# Mutating a nanobody against a Bacillaceae transposase

Target, a transposase from Bacillaceae (possibly a single domain): MTPFGAKTQTAKLAAKQMLKNIQRIGRVAWDRTVRQYVDKLPISKSAKSTLKKYIAYQSLTEVLNVVIDFSGTITNALSKQFQKMGCPAWLADMAARALVTLLL

Starting nanobody, numbered sequentially along the chain: EVQLVESGGGLVQPGGSLRLSCTTSTSILSIKSVGWYRQAPGKQRELVASIFNNIITNYADSMKGRFTISRDNARNTVFLEMNNLTTEDTAVYYCNAVLISRGFTDYDYWGQGTQVTVSS

Co-folded model of the target and the binder:
């Protein structure tokens, strides 16, 4: 259970904490976890591949450094940034929820 | 305040196995990260294995698949199964817990350590 109901946390504080957490986890463990988690989702193979790309360590690090300056909740900030990068809204929302589950 | 109690250390011959246990004073599900570190004489404390958010396992590269971290949530216990031990695994092994407060402050808690000695 997360300490704060992380879905509603502000983007700035939550993004900073997510950055600390993925650094603690490390690139190799994070990317492996992403693969394992996404492969279990009830979505198409192409959607799985796309989702893994967007939330892989390097992409996520870049996204978090951008959303730190967004207003609103971390979930909405992440979804909006993924959509800005070309991710369909439904997949961007799924990516944001996955990140909250795994990192917060 | 989290109290951590390690057990299971001891003397073992090269090639042998040990299972370390760490019991936490609070629910392991409420702890953000639990793990094992070790410190050999004259060396810095190093990560052995950790479980983040009860989902994500990480192992130091030097463990080469010989060590396995696991948990028993009902008993608030974290385990380290160590196989094919060598003298280079001789160290004090420490249990670590990380809590993250409201407002996102990290608090680290450490056990007193349990000695593992690998000697023929």
């Amino acid at each position: 259970m997360t300490p704060f109901g992380a879905k509603t946390q502000t983007a700035k504080l939550a993004a900073k904490q997510m950055l600390k957490n993925i650094q603690r986890i490390g690139r190799v463990a994070w990317d492996r976890t992403v693969r394992q988690y996404v492969d279990k989702l009830p979505i198409s193979k192409s959607a799985k591949s796309t989702l893994k790309k967007y939330i892989a360590y390097q992409s996520l690090t870049e996204v978090l450094n951008v959303v730190i300056d967004f207003s609103g909740t971390i979930t909405n900030a992440l979804s909006k940034q993924f959509q800005k990068m070309g991710c369909p809204a439904w997949l961007a929302d799924m990516a944001a929820r996955a990140l909250v589950t795994l990192l917060l | 305040e989290v109290q951590l109690v390690e057990s299971g250390g001891g003397l073992v011959q090269p090639g042998g196995s040990l299972r370390l246990s760490c019991t936490t004073s609070t629910s392991i599900l409420s702890i953000k990260s639990v793990g094992w570190y070790r410190q050999a004489p004259g060396k810095q404390r190093e990560l052995v294995a950790s479980i983040f958010n009860n989902i994500i396992t990480n192992y130091a590269d030097s463990m080469k698949g010989r060590f396995t971290i696991s948990r028993d949530n009902a008993r608030n216990t974290v385990f380290l199964e160590m196989n094919n031990l060598t003298t280079e695994d001789t160290a004090v092994y420490y249990c670590n817990a990380v809590l993250i407060s409201r407002g996102f402050t990290d608090y680290d808690y450490w056990g007193q350590g349990t000695q593992v000695t690998v000697s023929s």

All structures and binding effects here are computed predictions, not laboratory measurements.

## Mutant 1: serine 33 to isoleucine, phenylalanine 104 to tyrosine

The binder's Ser33 (CDR1) grazes target Arg24, while its Phe104 (CDR3) rests against target Gln9, Leu13, Ala14, Gln17 and Leu104. These mutations likely make a looser binder than the starting design, which remains the template. Ile33 contacts Arg24 more fully and Tyr104 keeps its neighbours, but binder Val98 leaves Arg24 and binder Asp106 loses its hydrogen bond to Gln17. Those indirect losses may be the cost.

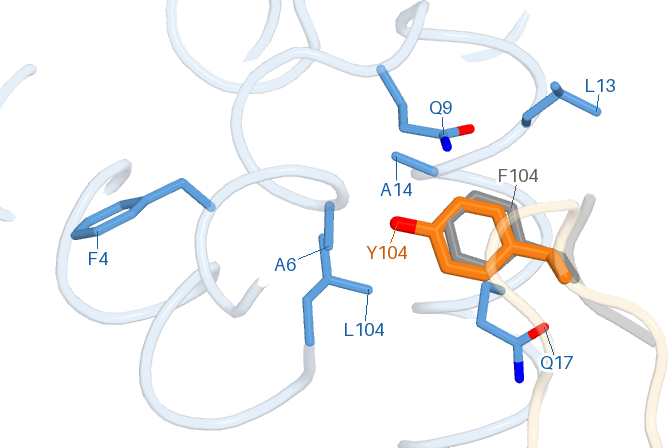
Phenylalanine 104 to tyrosine near target Leu13, Ala14 and Gln17, with the old side chain gray, the new one orange and the target blue. Each close-up shows one of several predicted models, with close polar atoms joined by dashes; the description keeps to bonds found in a majority of the models.

## Mutant 2: threonine 57 to asparagine, aspartate 106 to glutamate

Thr57 (CDR2) hydrogen-bonds through its backbone to target Arg32. Asp106 (CDR3) hydrogen-bonds to target Gln17 and forms salt bridges with target Lys20 and Arg24. With both mutations, the nanobody is predicted to bind more readily and becomes the template. Asn57 keeps the backbone bond and Glu106 holds Gln17 and Arg24, but the Lys20 bridge and binder Val98's contact with Arg24 disappear. The contacts do not explain the gain.

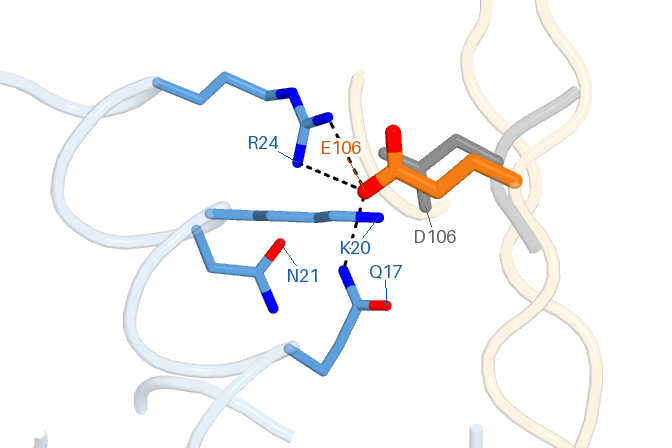
Aspartate 106 to glutamate beside target Gln17, Lys20 and Arg24.

## Mutant 3: isoleucine 100 to phenylalanine, serine 101 to alanine

In CDR3, Ile100 leans on target Gln17 and Ser101 has no lasting partner. Were the binder to adopt both mutations, a loss of binding would be expected, so the template stays. Phe100 still meets Gln17 and Ala101 stays free, but binder Phe52 loses target Arg24. The bulkier ring may shift the fit.

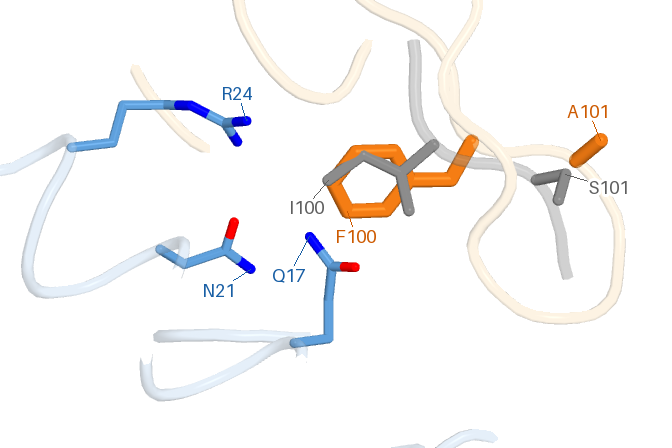
Isoleucine 100 to phenylalanine and serine 101 to alanine, with target Gln17, Asn21 and Arg24.

## Mutant 4: phenylalanine 104 to histidine

Phe104 covers target Leu13, Ala14, Gln17 and Leu104. Evaluated alone, histidine gives a far looser predicted binder and is dropped. His104 touches Leu13 and Gln17, even hydrogen-bonding to the latter, but gives up Ala14 and Leu104. This largely nonpolar patch seems to value a broad hydrophobic ring above an added polar bond.

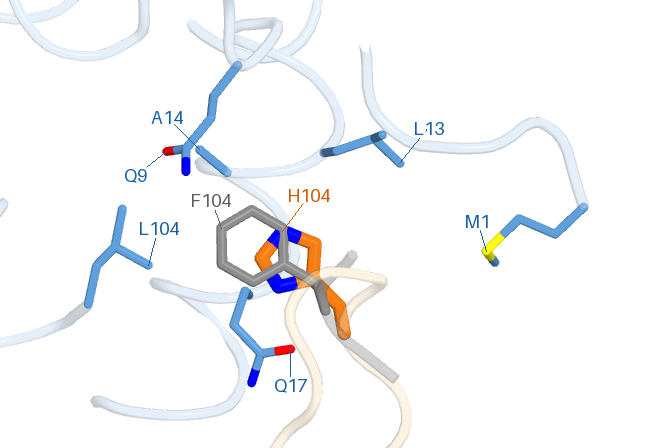
Phenylalanine 104 to histidine among target Leu13, Ala14, Gln17 and Leu104.

## Mutant 5: isoleucine 100 to histidine, glutamate 106 to tryptophan

Ile100 and Glu106 both meet target Gln17, and Glu106 also pairs with target Arg24. Under these mutations, predicted affinity falls sharply, and the template stands. The mutant cannot be placed reliably on the target. Removing the acid beside Arg24 is a plausible cause, though histidine may contribute.

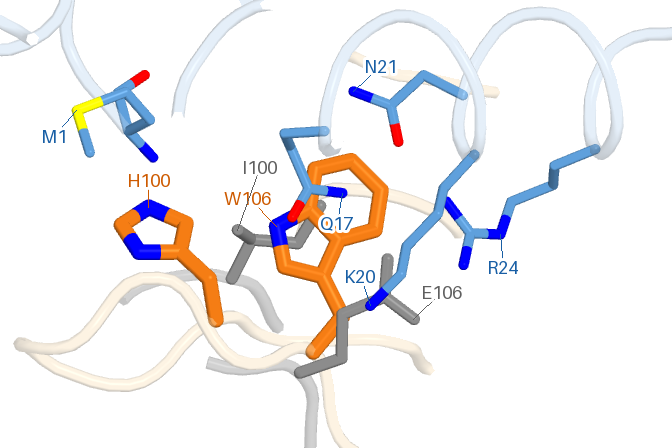
Isoleucine 100 to histidine and glutamate 106 to tryptophan, overlaid on the template's pose near target Gln17, Lys20 and Arg24.

## Mutant 6: asparagine 58 to aspartate

Asn58 (CDR2) hydrogen-bonds to the backbone of target Ile25 and touches target Ala29. Aspartate likely loosens binding and is not kept. Asp58 retains only Ala29. Unlike an amide, a carboxylate cannot donate a hydrogen bond, so it probably forfeits that contact with nothing in return.

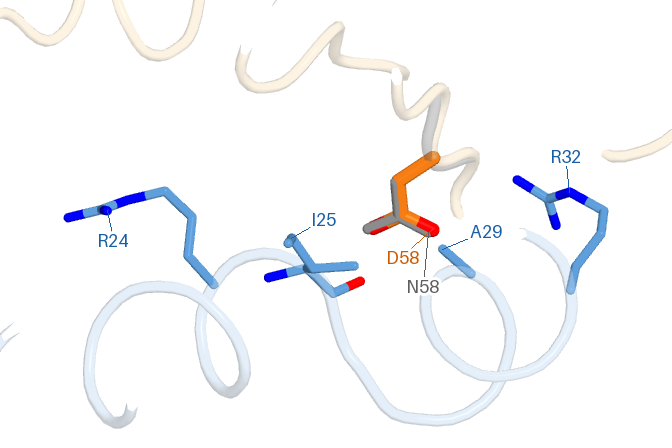
Asparagine 58 to aspartate beside target Ile25 and Ala29.

## Mutant 7: phenylalanine 52 to glutamate, arginine 102 to serine

Phe52 (CDR2) nestles among target Asn21, Arg24, Ile25 and Leu103, while Arg102 (CDR3) has no stable contact. So mutated, the nanobody is predicted to bind much less readily and is discarded. No dependable binding position emerges. A charge against Ile25 and Leu103 is the likelier culprit, though it is not tested alone.

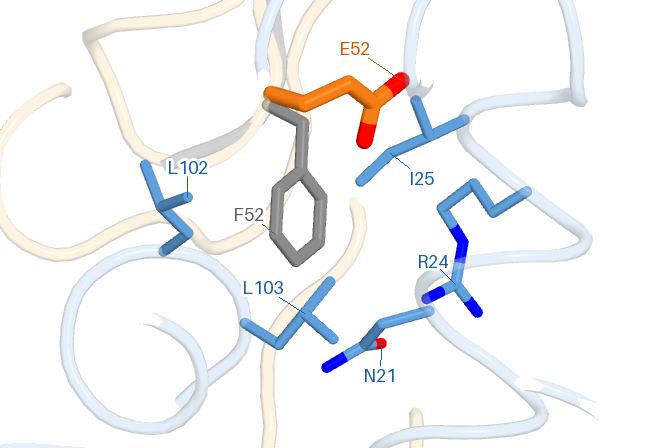
Phenylalanine 52 to glutamate, superimposed on the template's pose near target Asn21, Arg24, Ile25 and Leu103.

## Mutant 8: serine 33 to isoleucine, asparagine 57 to tyrosine

Ser33 only brushes target Arg24, and Asn57 bonds through its backbone to target Arg32. Taking on both mutations brings a predicted improvement, and both enter the template. Ile33 settles against Arg24, Tyr57 preserves the backbone bond, and binder Glu106 gains packing and a salt bridge with target Lys20. Firmer contact with this basic stretch may help, but Ile33 also appeared in the weaker mutant 1, and neither mutation earns sole credit.

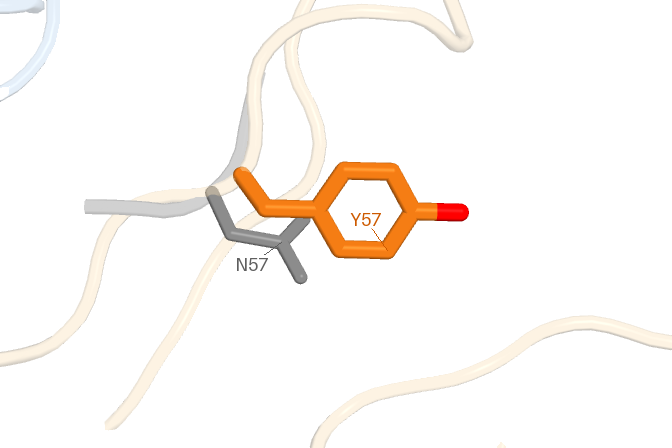
Asparagine 57 to tyrosine, with no target residue near enough to draw.

## Mutant 9: phenylalanine 104 to valine, glutamate 106 to tyrosine

Phe104 spans the target patch around Leu13, and Glu106 engages target Gln17, Lys20 and Arg24. This pair yields a far looser modelled binder than the template and is set aside. Its placement is too uncertain to assign contacts. Valine offers less surface and tyrosine cannot form salt bridges, so either could be responsible.

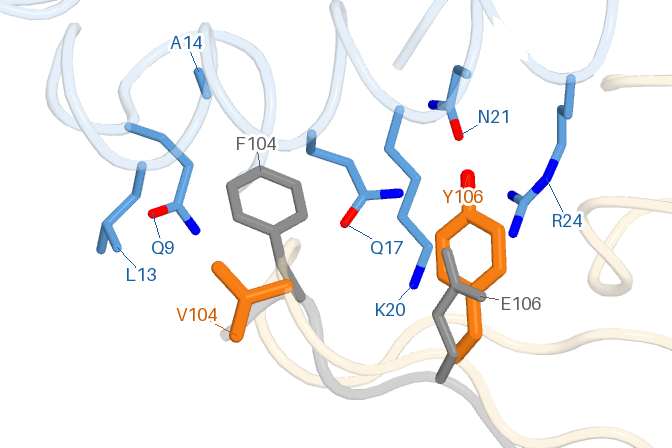
Phenylalanine 104 to valine and glutamate 106 to tyrosine, laid over the template's pose near target Leu13, Gln17, Lys20 and Arg24.

## Mutant 10: asparagine 58 to glutamate, glutamate 106 to arginine

Asn58 meets target Ile25 and Ala29, while Glu106 pairs with target Lys20 and Arg24. With these mutations, computed affinity drops steeply, leaving the template unchanged. No trustworthy complex results. Arg106 would face like charges, and Glu58 may repeat aspartate's problem at that position.

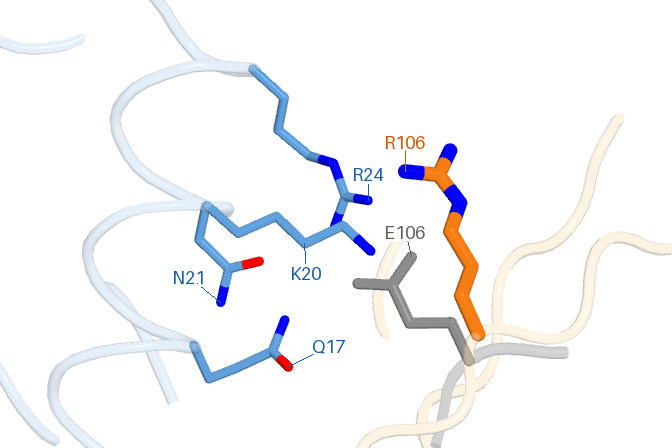
Glutamate 106 to arginine, overlaid on the template's pose beside target Gln17, Lys20 and Arg24.

## Mutant 11: isoleucine 56 to leucine

Ile56 (CDR2) fits against target Ile25, Trp30 and Thr33. Leucine likely makes a looser binder and is not retained. Leu56 touches the same residues, so the contacts offer no explanation. Perhaps isoleucine's branching nearer the backbone suits this surface better.

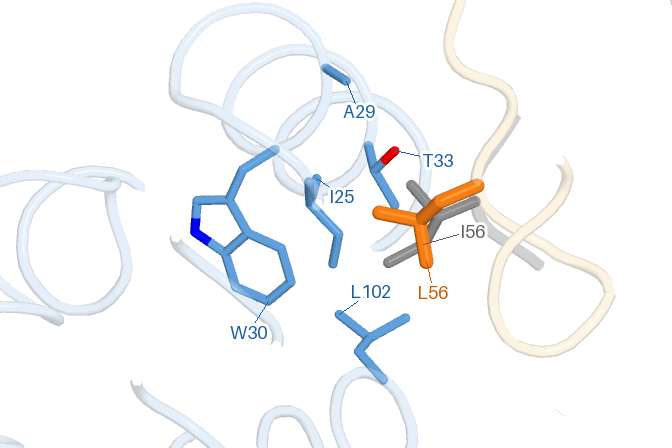
Isoleucine 56 to leucine against target Ile25, Trp30 and Thr33.

## Mutant 12: isoleucine 100 to histidine, phenylalanine 104 to glutamine

Ile100 lies against target Gln17, and Phe104 against the adjoining Leu13 patch. Carrying both mutations, the nanobody is expected to bind far less readily, and the template stays. His100 merely skims target Asn21 and Arg24, as Gln104 does Leu13 and Gln17. Binder Phe52 also loses Arg24, while binder Asn53 and Glu106 lose hydrogen bonds to target Leu102 and Gln17, respectively. Making this nonpolar pair polar appears to unsettle the wider interface.

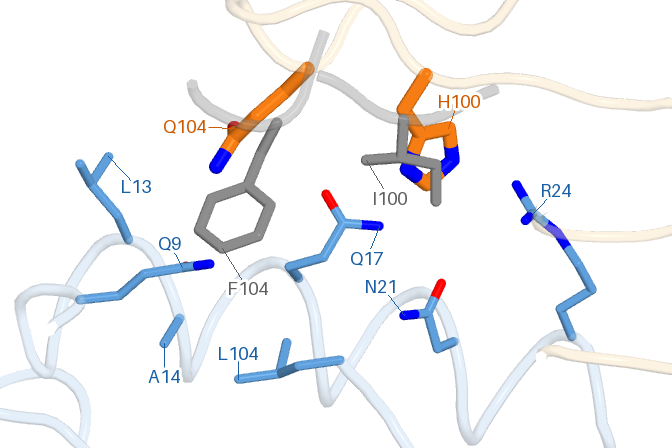
Isoleucine 100 to histidine and phenylalanine 104 to glutamine, with target Leu13, Gln17, Asn21 and Arg24.

## Mutant 13: phenylalanine 104 to tyrosine

Phe104 contacts target Gln9, Leu13, Ala14, Gln17 and Leu104. Were the template to take tyrosine alone, predicted binding would hardly change, so phenylalanine stays. Tyr104 keeps all but Gln9, presumably because the same ring remains. Mutant 1's loss may therefore reflect the combination or its earlier template.

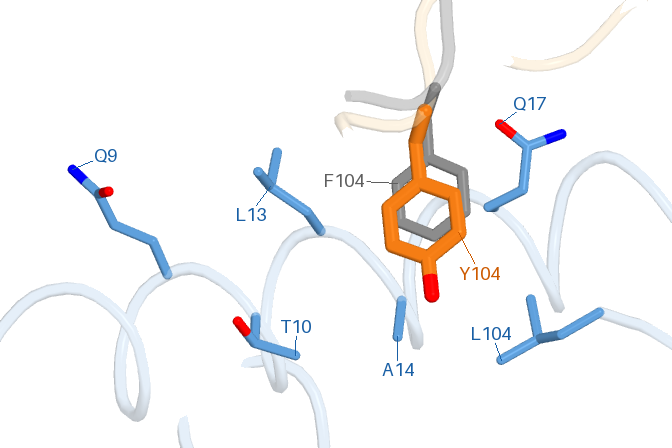
Phenylalanine 104 to tyrosine among target Gln9, Leu13, Ala14, Gln17 and Leu104.

## Mutant 14: arginine 102 to asparagine

In this template, Arg102 touches target Met1 and hydrogen-bonds through its backbone to target Gln9. The asparagine mutant is modelled as about as tight as the template, which is retained. Asn102 loses Met1 but keeps the backbone bond, suggesting that the side chain contributes little.

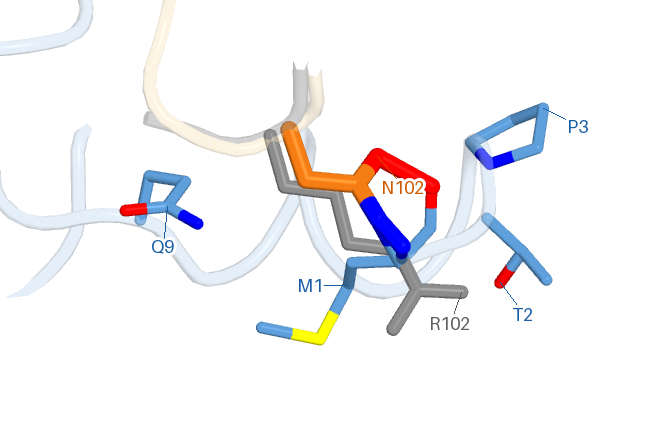
Arginine 102 to asparagine near target Met1 and Gln9.

## Mutant 15: asparagine 58 to tyrosine

Asn58 bonds to the backbone of target Ile25 and rests on target Ala29. With tyrosine, predicted affinity rises, and this mutant becomes the template. Tyr58 exchanges those contacts for packing against target Arg24 and Ile25, while binder Phe52 releases Arg24. An aromatic face suits both arginine and isoleucine, and apparently more than repays the hydrogen bond that aspartate simply lost.

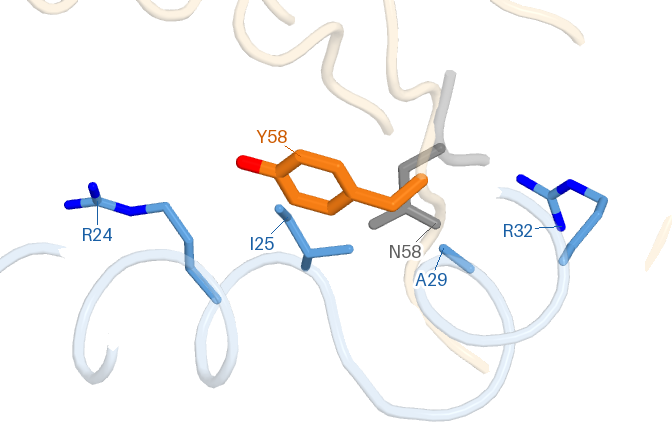
Asparagine 58 to tyrosine beside target Arg24, Ile25 and Ala29.

## Mutant 16: arginine 102 to glutamine, phenylalanine 104 to tryptophan

Arg102 now just grazes target Met1 and Gln9, while Phe104 occupies its usual patch. These mutations likely leave binding neither tighter nor looser, and are not adopted. Gln102 has no persistent partner, and Trp104 keeps target Leu13, Ala14, Gln17 and Leu104 but not Gln9. A larger ring seems to fit without adding anything.

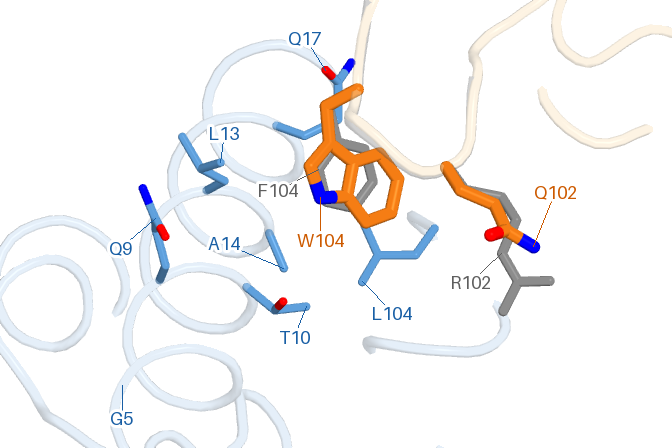
Arginine 102 to glutamine and phenylalanine 104 to tryptophan, with target Gln9, Leu13, Ala14 and Gln17.

## Mutant 17: asparagine 53 to leucine, tyrosine 58 to phenylalanine

Asn53 (CDR2) hydrogen-bonds to the backbone of target Thr101 and Leu102, and Tyr58 lies against target Arg24 and Ile25. With both replaced, the nanobody is predicted to bind far less readily, so the template holds. Its position on the target is unresolved. Leucine's side chain cannot make asparagine's bonds, the more obvious loss, but removing the tyrosine hydroxyl may matter too.

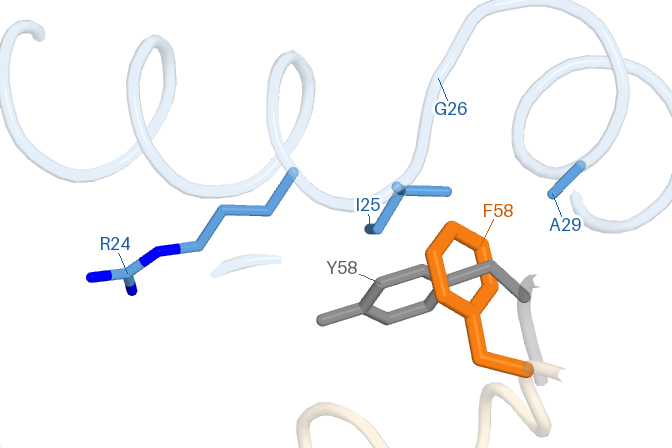
Tyrosine 58 to phenylalanine near target Arg24, Ile25 and Ala29.

## Mutant 18: phenylalanine 52 to tyrosine, isoleucine 56 to leucine

Phe52 contacts target Asn21, Ile25 and Leu103, and Ile56 contacts target Ile25, Trp30 and Thr33. Accepting both mutations would bring a large predicted loss, and neither is kept. The model finds no convincing arrangement. Leu56 was already unfavorable alone, and a hydroxyl in Phe52's largely nonpolar site may compound the problem.

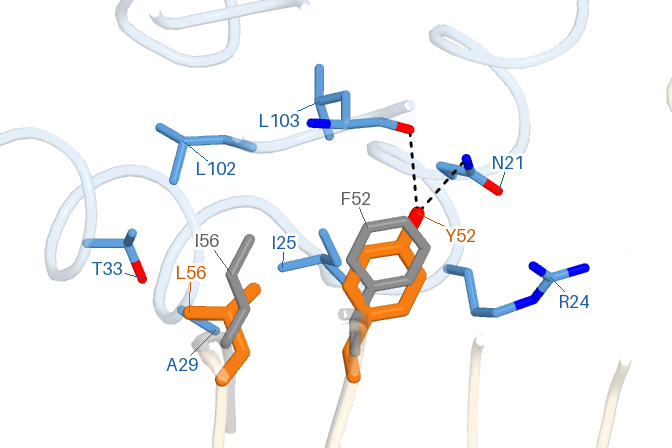
Phenylalanine 52 to tyrosine and isoleucine 56 to leucine, with target Asn21, Ile25, Thr33 and Leu103.

## The final template

Mutant 15 is the best design overall, with a confidently modelled interface and far better predicted binding than the start. It carries serine 33 to isoleucine, threonine 57 to tyrosine (by way of asparagine), asparagine 58 to tyrosine and aspartate 106 to glutamate.

Final sequence: EVQLVESGGGLVQPGGSLRLSCTTSTSILSIKIVGWYRQAPGKQRELVASIFNNIIYYYADSMKGRFTISRDNARNTVFLEMNNLTTEDTAVYYCNAVLISRGFTEYDYWGQGTQVTVSS

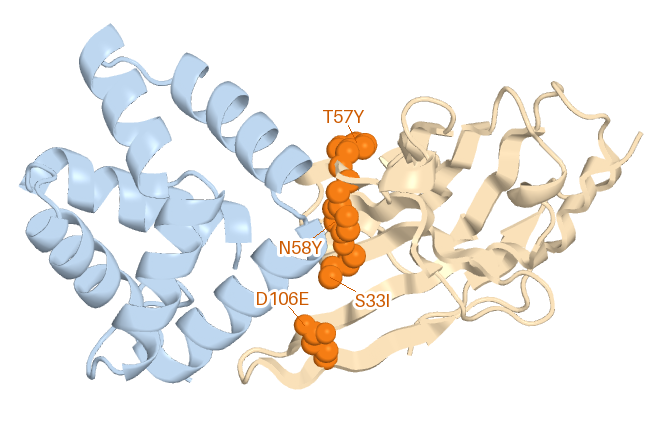
The final complex, with the target pale blue, the binder pale orange and side chains that differ from the start as orange spheres.

## What this target wants

In CDR3, the predictions favor a large aromatic at binder position 104, over target Leu13, Ala14 and Leu104. Phenylalanine suffices, with tyrosine and tryptophan apparently tolerated. They also favor an acid at 106, facing target Gln17, Lys20 and Arg24, and isoleucine at 100, although these positions were only changed alongside others. Position 102 appears permissive.

Around target Arg24 and Ile25, they favor close packing from binder Phe52, Ile56 and Tyr58, with Ile33 possibly helping. Position 57 bonds through its backbone and accepts varied side chains. At the target's C-terminus, binder Ile55 touches Leu102, while binder Asn53 and the untested Lys32 hydrogen-bond to the backbone and seem worth preserving.

The predictions argue most directly against histidine at binder position 104, aspartate at 58 and leucine at 56. Paired mutations also caution against small or polar residues at 104, losing the acid at 106, replacing Ile100 or Asn53, and adding charge or polarity at 52.